The starting design was a 124-residue nanobody, modelled with all three CDRs against a mostly loop-built surface of an alpha/beta fold hydrolase from Flavobacteriaceae.

Target: MNILYLHGLMSSHQTPKVSWLKDNGHHVYHPALNYKVEGSTIFSQLSSLLEKHDVALIIGSSMGGHLAYHLGNKFGIPTLLFNPSLAPNQVEKPEVDRITNTTILHTVVLGEKDDIVIPTQTIDYLNKANANYKHTFEENGHRTPIELLKKHFELIVS

Starting nanobody: DVQLVESGGGLVQPGGSLRLSCAYSGSLYKYYIIDWYRQAPGKERELVAGIAVDEDTGADSTNYADSVKGRFTISRDSAKNTVYLQMNSLKPEDTAVYYCNALVFYRGGQYNYWGQGTQVTVSS

Binder Tyr31, Ile33, Ala52 and Phe105 gathered around target Met10, while binder Asp35 and Asp56 formed salt bridges with target Lys36 and Lys17, respectively. Numbering is sequential along each chain, not by an antibody scheme, and every swap was made in the binder. All structures and binding effects are computed estimates that await experimental confirmation.

Round 1 combined p.Ala52Ser, p.Thr57Asp, p.Gln110Glu and p.Asn112Asp. Ala52 had touched target Met10, Thr57 had grazed target Arg143, and Gln110 had met target Val91 and the Glu92 backbone; Asn112 had no regular partner. Predicted binding was far down against the starting design, which remained the incumbent. No reliable pose emerged, leaving the cause unresolved.

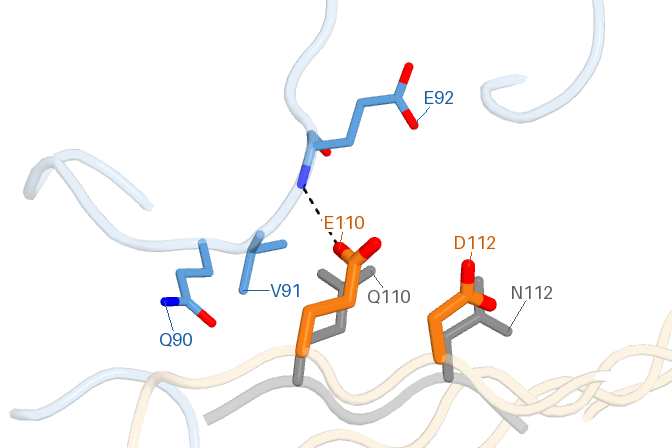
Swaps p.Gln110Glu and p.Asn112Asp near target Gln90, Val91 and Glu92, with old side chains gray, new ones orange and target residues blue. Dashes in these pictures mark polar contacts in a single prediction; some don't hold up in repeat predictions, and the text doesn't count them.

Round 2 introduced p.Tyr31Phe, p.Asp54Leu, p.Asp56Asn and p.Arg107Asn. On the target, Tyr31 had contacted Met10, Ile116 and His142; Asp54, Ser11; Asp56, Thr15, Lys17 and Arg143; and Arg107, the Asp115 backbone. The model indicated greatly impaired binding and could not place the variant with confidence. Neutralizing Asp56 may have contributed, since an amide cannot form a salt bridge.

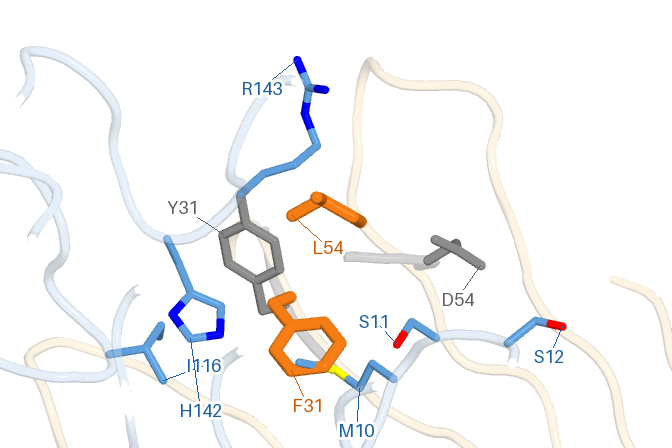
Swaps p.Tyr31Phe and p.Asp54Leu, overlaid on the earlier pose, near target Met10, Ser11, Ile116 and His142.

Round 3 tested p.Asp35Glu, p.Asp54Asn, p.Asp56Glu and p.Phe105Trp. These altered both salt-bridging aspartates, the contact with target Ser11, and the ring resting against target Leu9, Met10, Val91 and Ile116. With these swaps in the incumbent, predicted binding was greatly weakened. The pose was uncertain, but both bridging positions had stayed acidic, so side-chain length or bulk may have mattered.

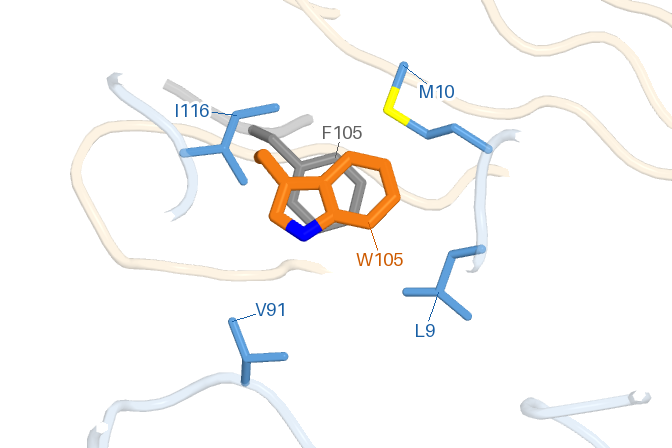
Swap p.Phe105Trp near target Leu9, Met10, Val91 and Ile116.

Round 4 paired p.Asp56Ser, at the bridge to target Lys17, with p.Tyr106Lys, where tyrosine had brushed target Asp115 and Ile116. Following these swaps, modelled binding was sharply reduced. No dependable pose was found; losing the acid beside target Lys17 was one plausible cause.

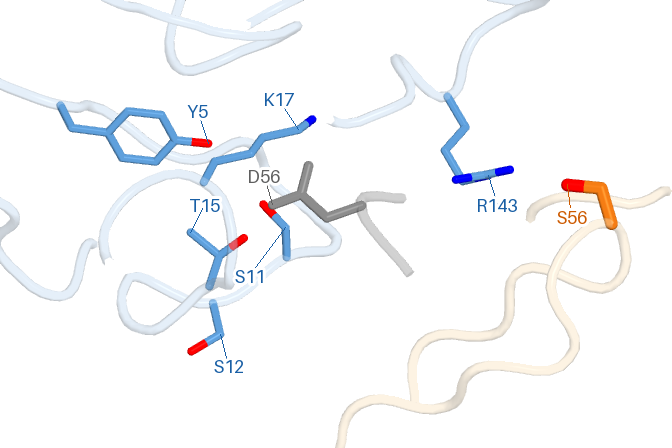
Swap p.Asp56Ser, overlaid on the earlier pose, near target Thr15, Lys17 and Arg143.

Round 5 comprised p.Ile34Met, p.Val53Glu, p.Glu55Leu and p.Leu103Glu. Ile34 and Leu103 had lacked lasting contacts, and Val53 had skimmed target Met10. Glu55 had lain against target Gly8, Met10 and Ser11, hydrogen-bonding to His142 and the Leu9 and Met10 backbone. The variant was predicted to bind more strongly and became the incumbent, carrying all four swaps forward.

Glu103 added a salt bridge to target Lys36. Leu55 lay against target Met10, kept the backbone pairing with it, and hydrogen-bonded through its own backbone to target Arg143. Glu53 made only glancing contacts, and Met34 nothing persistent. Elsewhere, binder Tyr29 gained target Asp115 and Ile116, while binder Phe105 lost Met10 and Ile116. The added charge pair and a nonpolar neighbour for methionine could both have helped, but neither was isolated.

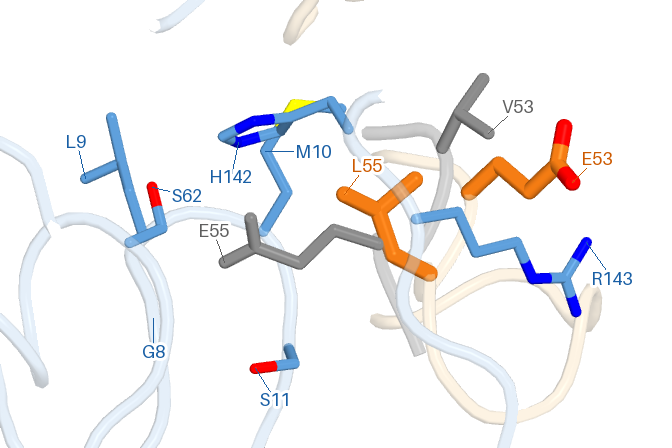
Swaps p.Glu55Leu and p.Val53Glu near target Met10, Ser11, His142 and Arg143.

Round 6 applied p.Ile33Thr, p.Leu55Phe, p.Arg107Leu and p.Gln110Glu. Ile33 and Leu55 had flanked target Met10, while Arg107 and Gln110 had bonded to the backbone of target Asp115 and Glu92, respectively. Affinity was estimated to be far below the incumbent's. Without a trustworthy pose, a poorer fit around target Met10 remained conjecture.

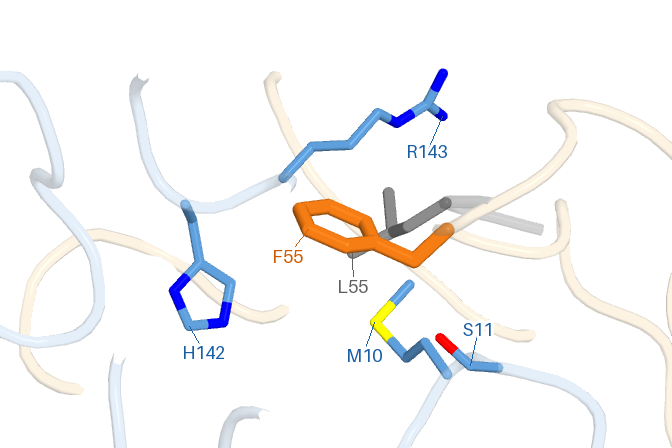
Swap p.Leu55Phe near target Met10, Ser11, His142 and Arg143.

Round 7 joined p.Leu55Val, beside target Met10, to p.Phe105Asp, whose ring had covered target Leu9 and Val91. Predicted binding fell steeply, and no clear pose resulted. Shortening one hydrophobic side chain and replacing another with a charge probably suited these nonpolar partners poorly.

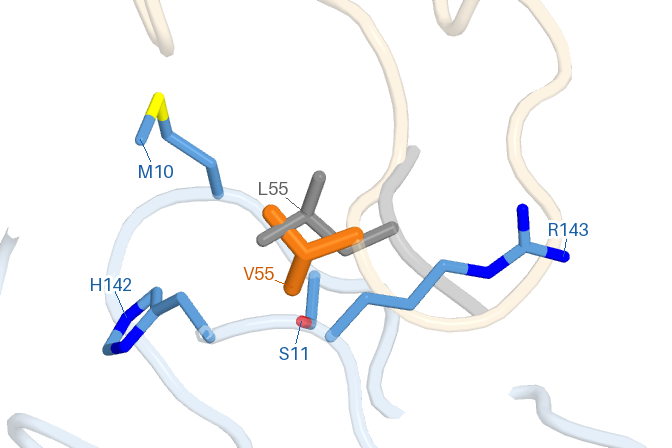
Swap p.Leu55Val near target Met10, Ser11, His142 and Arg143.

Round 8 made the single swap p.Ala52Phe, where alanine now only grazed target Met10. The model indicated improved binding, and the variant became the incumbent. Phe52 rested against target Met10 and Ser11. The gain belonged to this swap alone, probably because the ring covered surface that a methyl group could scarcely reach.

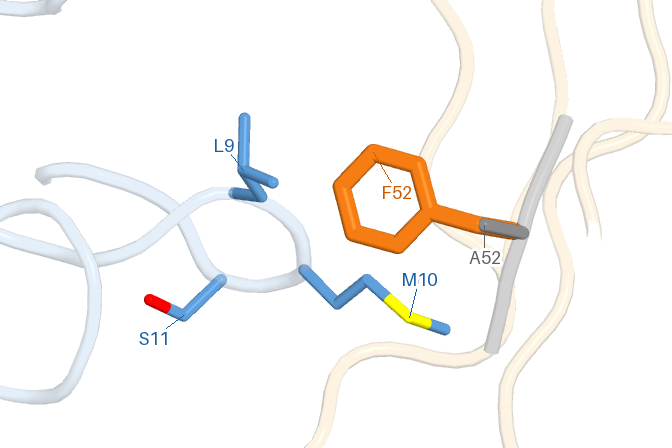
Swap p.Ala52Phe near target Leu9, Met10 and Ser11.

Round 9 brought together p.Lys30Tyr, p.Ile33Lys, p.Phe52Val and p.Leu55Glu. Lys30 had no consistent partner, whereas the other three had adjoined target Met10. When these swaps entered the incumbent, computed binding was much weakened. Tyr30 reached target Met10 and Ile116, and Glu55 met target Gly8, Met10 and Ser11, but Lys33 and Val52 made no sustained contact. Binder Asp35 also lost its bridge to target Lys36. The new contacts apparently could not offset these losses.

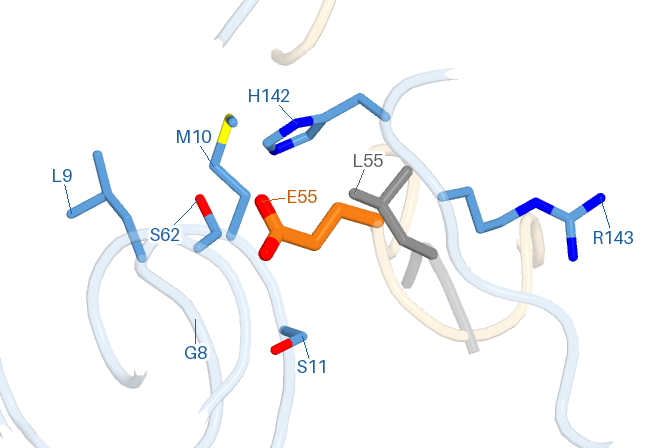
Swap p.Leu55Glu near target Gly8, Met10, Ser11 and His142.

Round 10 coupled p.Lys30Pro, at a position without stable contacts, with p.Leu55Glu, beside target Met10 and Arg143. Following the swaps, predicted binding was reduced. Pro30 found no partner, while Glu55 kept the backbone hydrogen bonds and touched target Met10, Ser11 and Arg143. These contacts did not explain the decline; partial burial of a charge or a proline constraint on CDR1 might have been responsible.

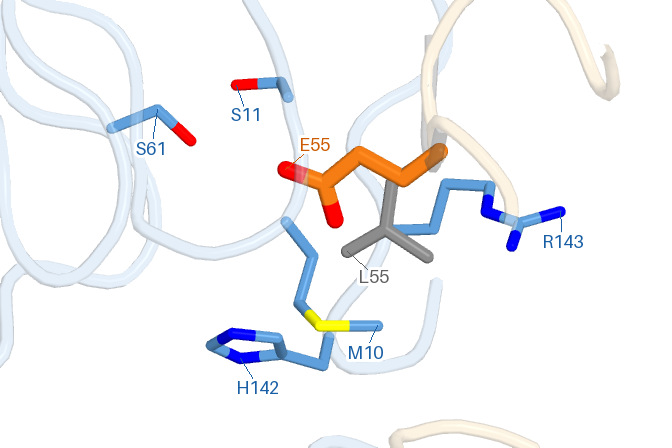
Swap p.Leu55Glu near target Met10, Ser11 and Arg143.

Round 11 examined p.Phe52Asn and p.Asp56Gly. Phe52 had covered target Met10 and Ser11, and Asp56 had held target Thr15 and Lys17. The variant was expected to bind far less strongly. Its placement was unreliable, consistent with removing a nonpolar and a charged anchor from CDR2 together.

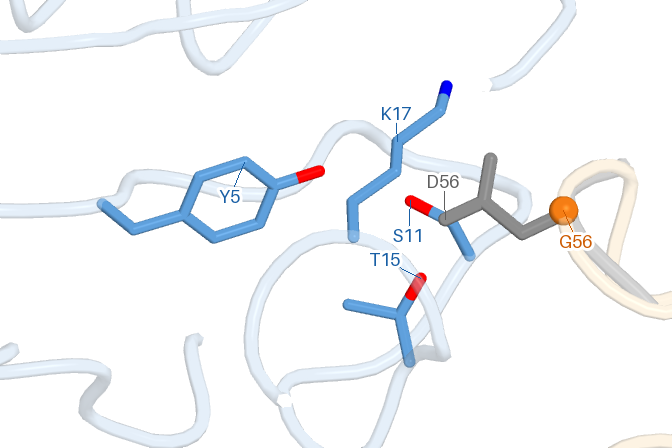
Swap p.Asp56Gly, overlaid on the earlier pose, near target Ser11, Thr15 and Lys17.

Round 12 involved p.Tyr32Glu, p.Phe52Pro, p.Thr57Lys and p.Arg107Tyr. On the target, Tyr32 had brushed Met10, Phe52 had lain against Met10 and Ser11, Thr57 had touched Pro16, and Arg107 had paired with the Asp115 backbone. Estimated affinity was far lower than the incumbent's, and no credible pose was obtained. Proline may have distorted CDR2 as well as removing the aromatic contact.

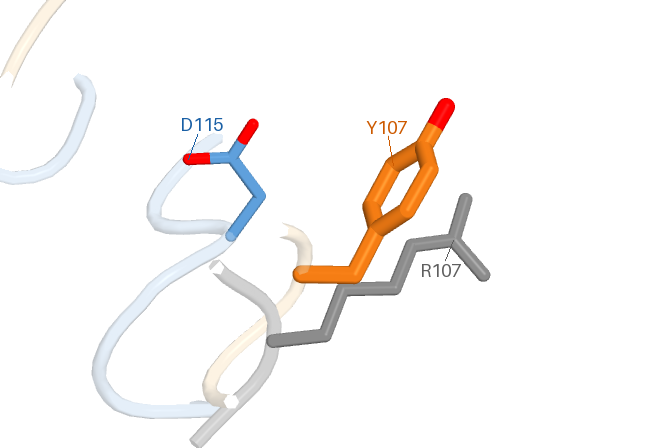
Swap p.Arg107Tyr, overlaid on the earlier pose, near target Asp115.

Round 13 combined p.Lys30Ser, p.Phe52Ser, p.Leu55Glu and p.Gln110Glu. Lys30 had been unengaged, Phe52 and Leu55 had bordered target Met10, and Gln110 had met target Val91 and Glu92. Predicted binding was far down. Ser30 stayed unengaged and Glu55 kept its backbone bonds. Ser52 touched target Met10 but not Ser11, and Glu110 retained target Val91 but lost the Glu92 hydrogen bond. Glutamate lacks glutamine's amide donor, which might have mattered alongside the missing ring at 52.

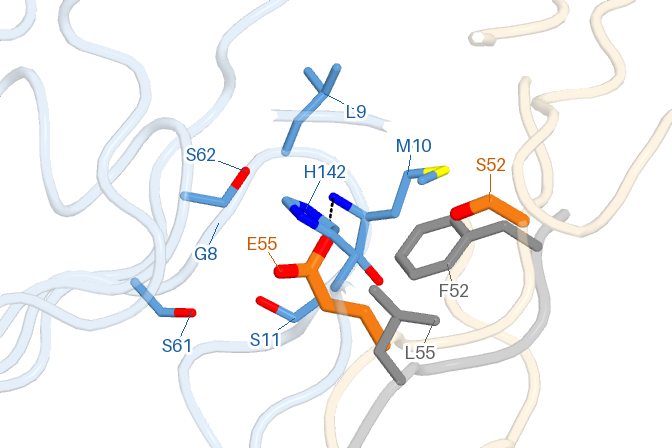
Swaps p.Leu55Glu and p.Phe52Ser near target Leu9, Met10 and Ser11.

Round 14 paired p.Tyr32Lys, at a marginal contact with target Met10, and p.Asp56Gly, at the link to target Thr15 and Lys17. The model indicated severely impaired binding. Lys32 still skimmed target Met10, but Gly56 only grazed target Ser11 and Lys17. The lost salt bridge and hydrogen bond were the likeliest cause, although Lys32 could not be excluded.

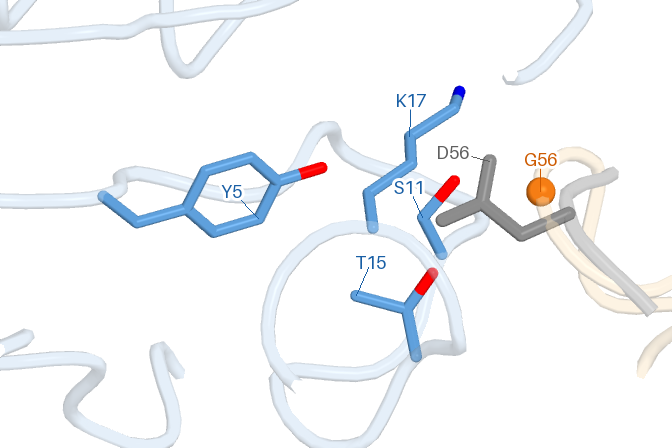
Swap p.Asp56Gly near target Ser11, Thr15 and Lys17.

Round 15 introduced p.Lys30Asp and p.Gln110Tyr. Lys30 had no regular partner; Gln110 had touched target Val91 and bonded to the Glu92 backbone. With these swaps, predicted binding was improved, and both passed into the new incumbent. Asp30 made no lasting contact, while Tyr110 gave up the hydrogen bond and lay against target Gln90 and Val91. Binder Ile33 and Phe105 regained target Leu9 and Met10, respectively, and binder Gly108 shifted its backbone bonding from target Gln90 and Ile116 to Asp115. Broader aromatic packing was a plausible explanation, though the charge reversal at 30 could have contributed.

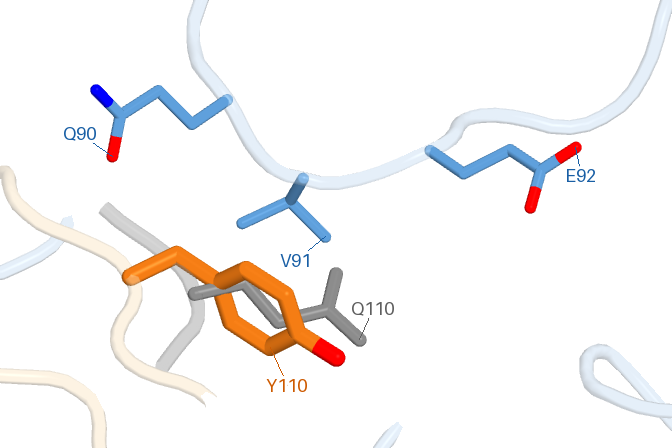
Swap p.Gln110Tyr near target Gln90, Val91 and Glu92.

Round 16 tested p.Asp35Pro, p.Asp54Pro, p.Asp56Arg and p.Glu103Gln. Asp35 and Glu103 had bridged to target Lys36, Asp54 had engaged target Ser11 and Ser12, and Asp56 had held target Thr15 and Lys17. Following these swaps, modelled binding was greatly reduced, and the pose was indeterminate. Removing the acids facing both lysines, and introducing arginine near one, probably undid the charge complementarity.

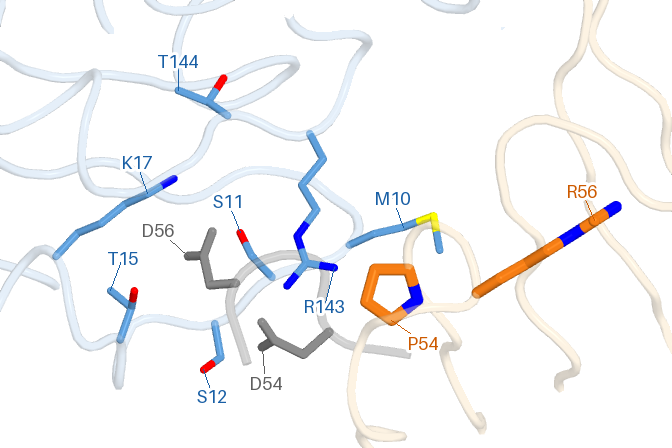
Swaps p.Asp56Arg and p.Asp54Pro, overlaid on the earlier pose, near target Ser11, Ser12, Thr15 and Lys17.

The round 15 design was the best overall, with a confidently modelled interface and far better predicted binding than the start. It carried p.Lys30Asp, p.Ile34Met, p.Ala52Phe, p.Val53Glu, p.Glu55Leu, p.Leu103Glu and p.Gln110Tyr.

Final nanobody: DVQLVESGGGLVQPGGSLRLSCAYSGSLYDYYIMDWYRQAPGKERELVAGIFEDLDTGADSTNYADSVKGRFTISRDSAKNTVYLQMNSLKPEDTAVYYCNAEVFYRGGYYNYWGQGTQVTVSS

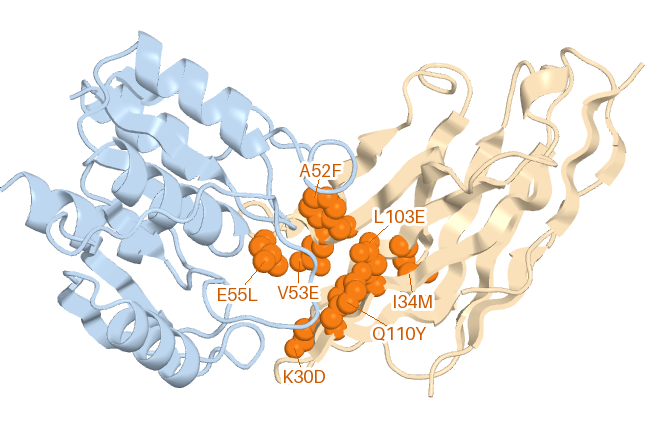
The final complex, with the target pale blue, the binder pale orange and side chains differing from the start as orange spheres.

The predictions favored a nonpolar collar around target Met10 and its neighbours, made of binder Ile33, Phe52, Leu55 and Phe105. Aromatic side chains at binder 31 and 110 extended coverage to target Ile116 and His142, and to Gln90 and Val91, respectively. Acids were favored opposite the target's lysines: binder Asp35 and Glu103 at Lys36, and Asp56 at Lys17. Binder Asp54 bonded to the target Ser12 backbone, and backbone pairing tied binder 55 to target Met10 and binder 107 and 108 to target Asp115.

The predictions argued against replacing Asp56, even with glutamate, and against small or polar residues at 52, charges in the nonpolar collar, and glutamate at 110. Only the benefit of Phe52 was isolated; the other preferences were inferred from modelled contacts and combined swaps.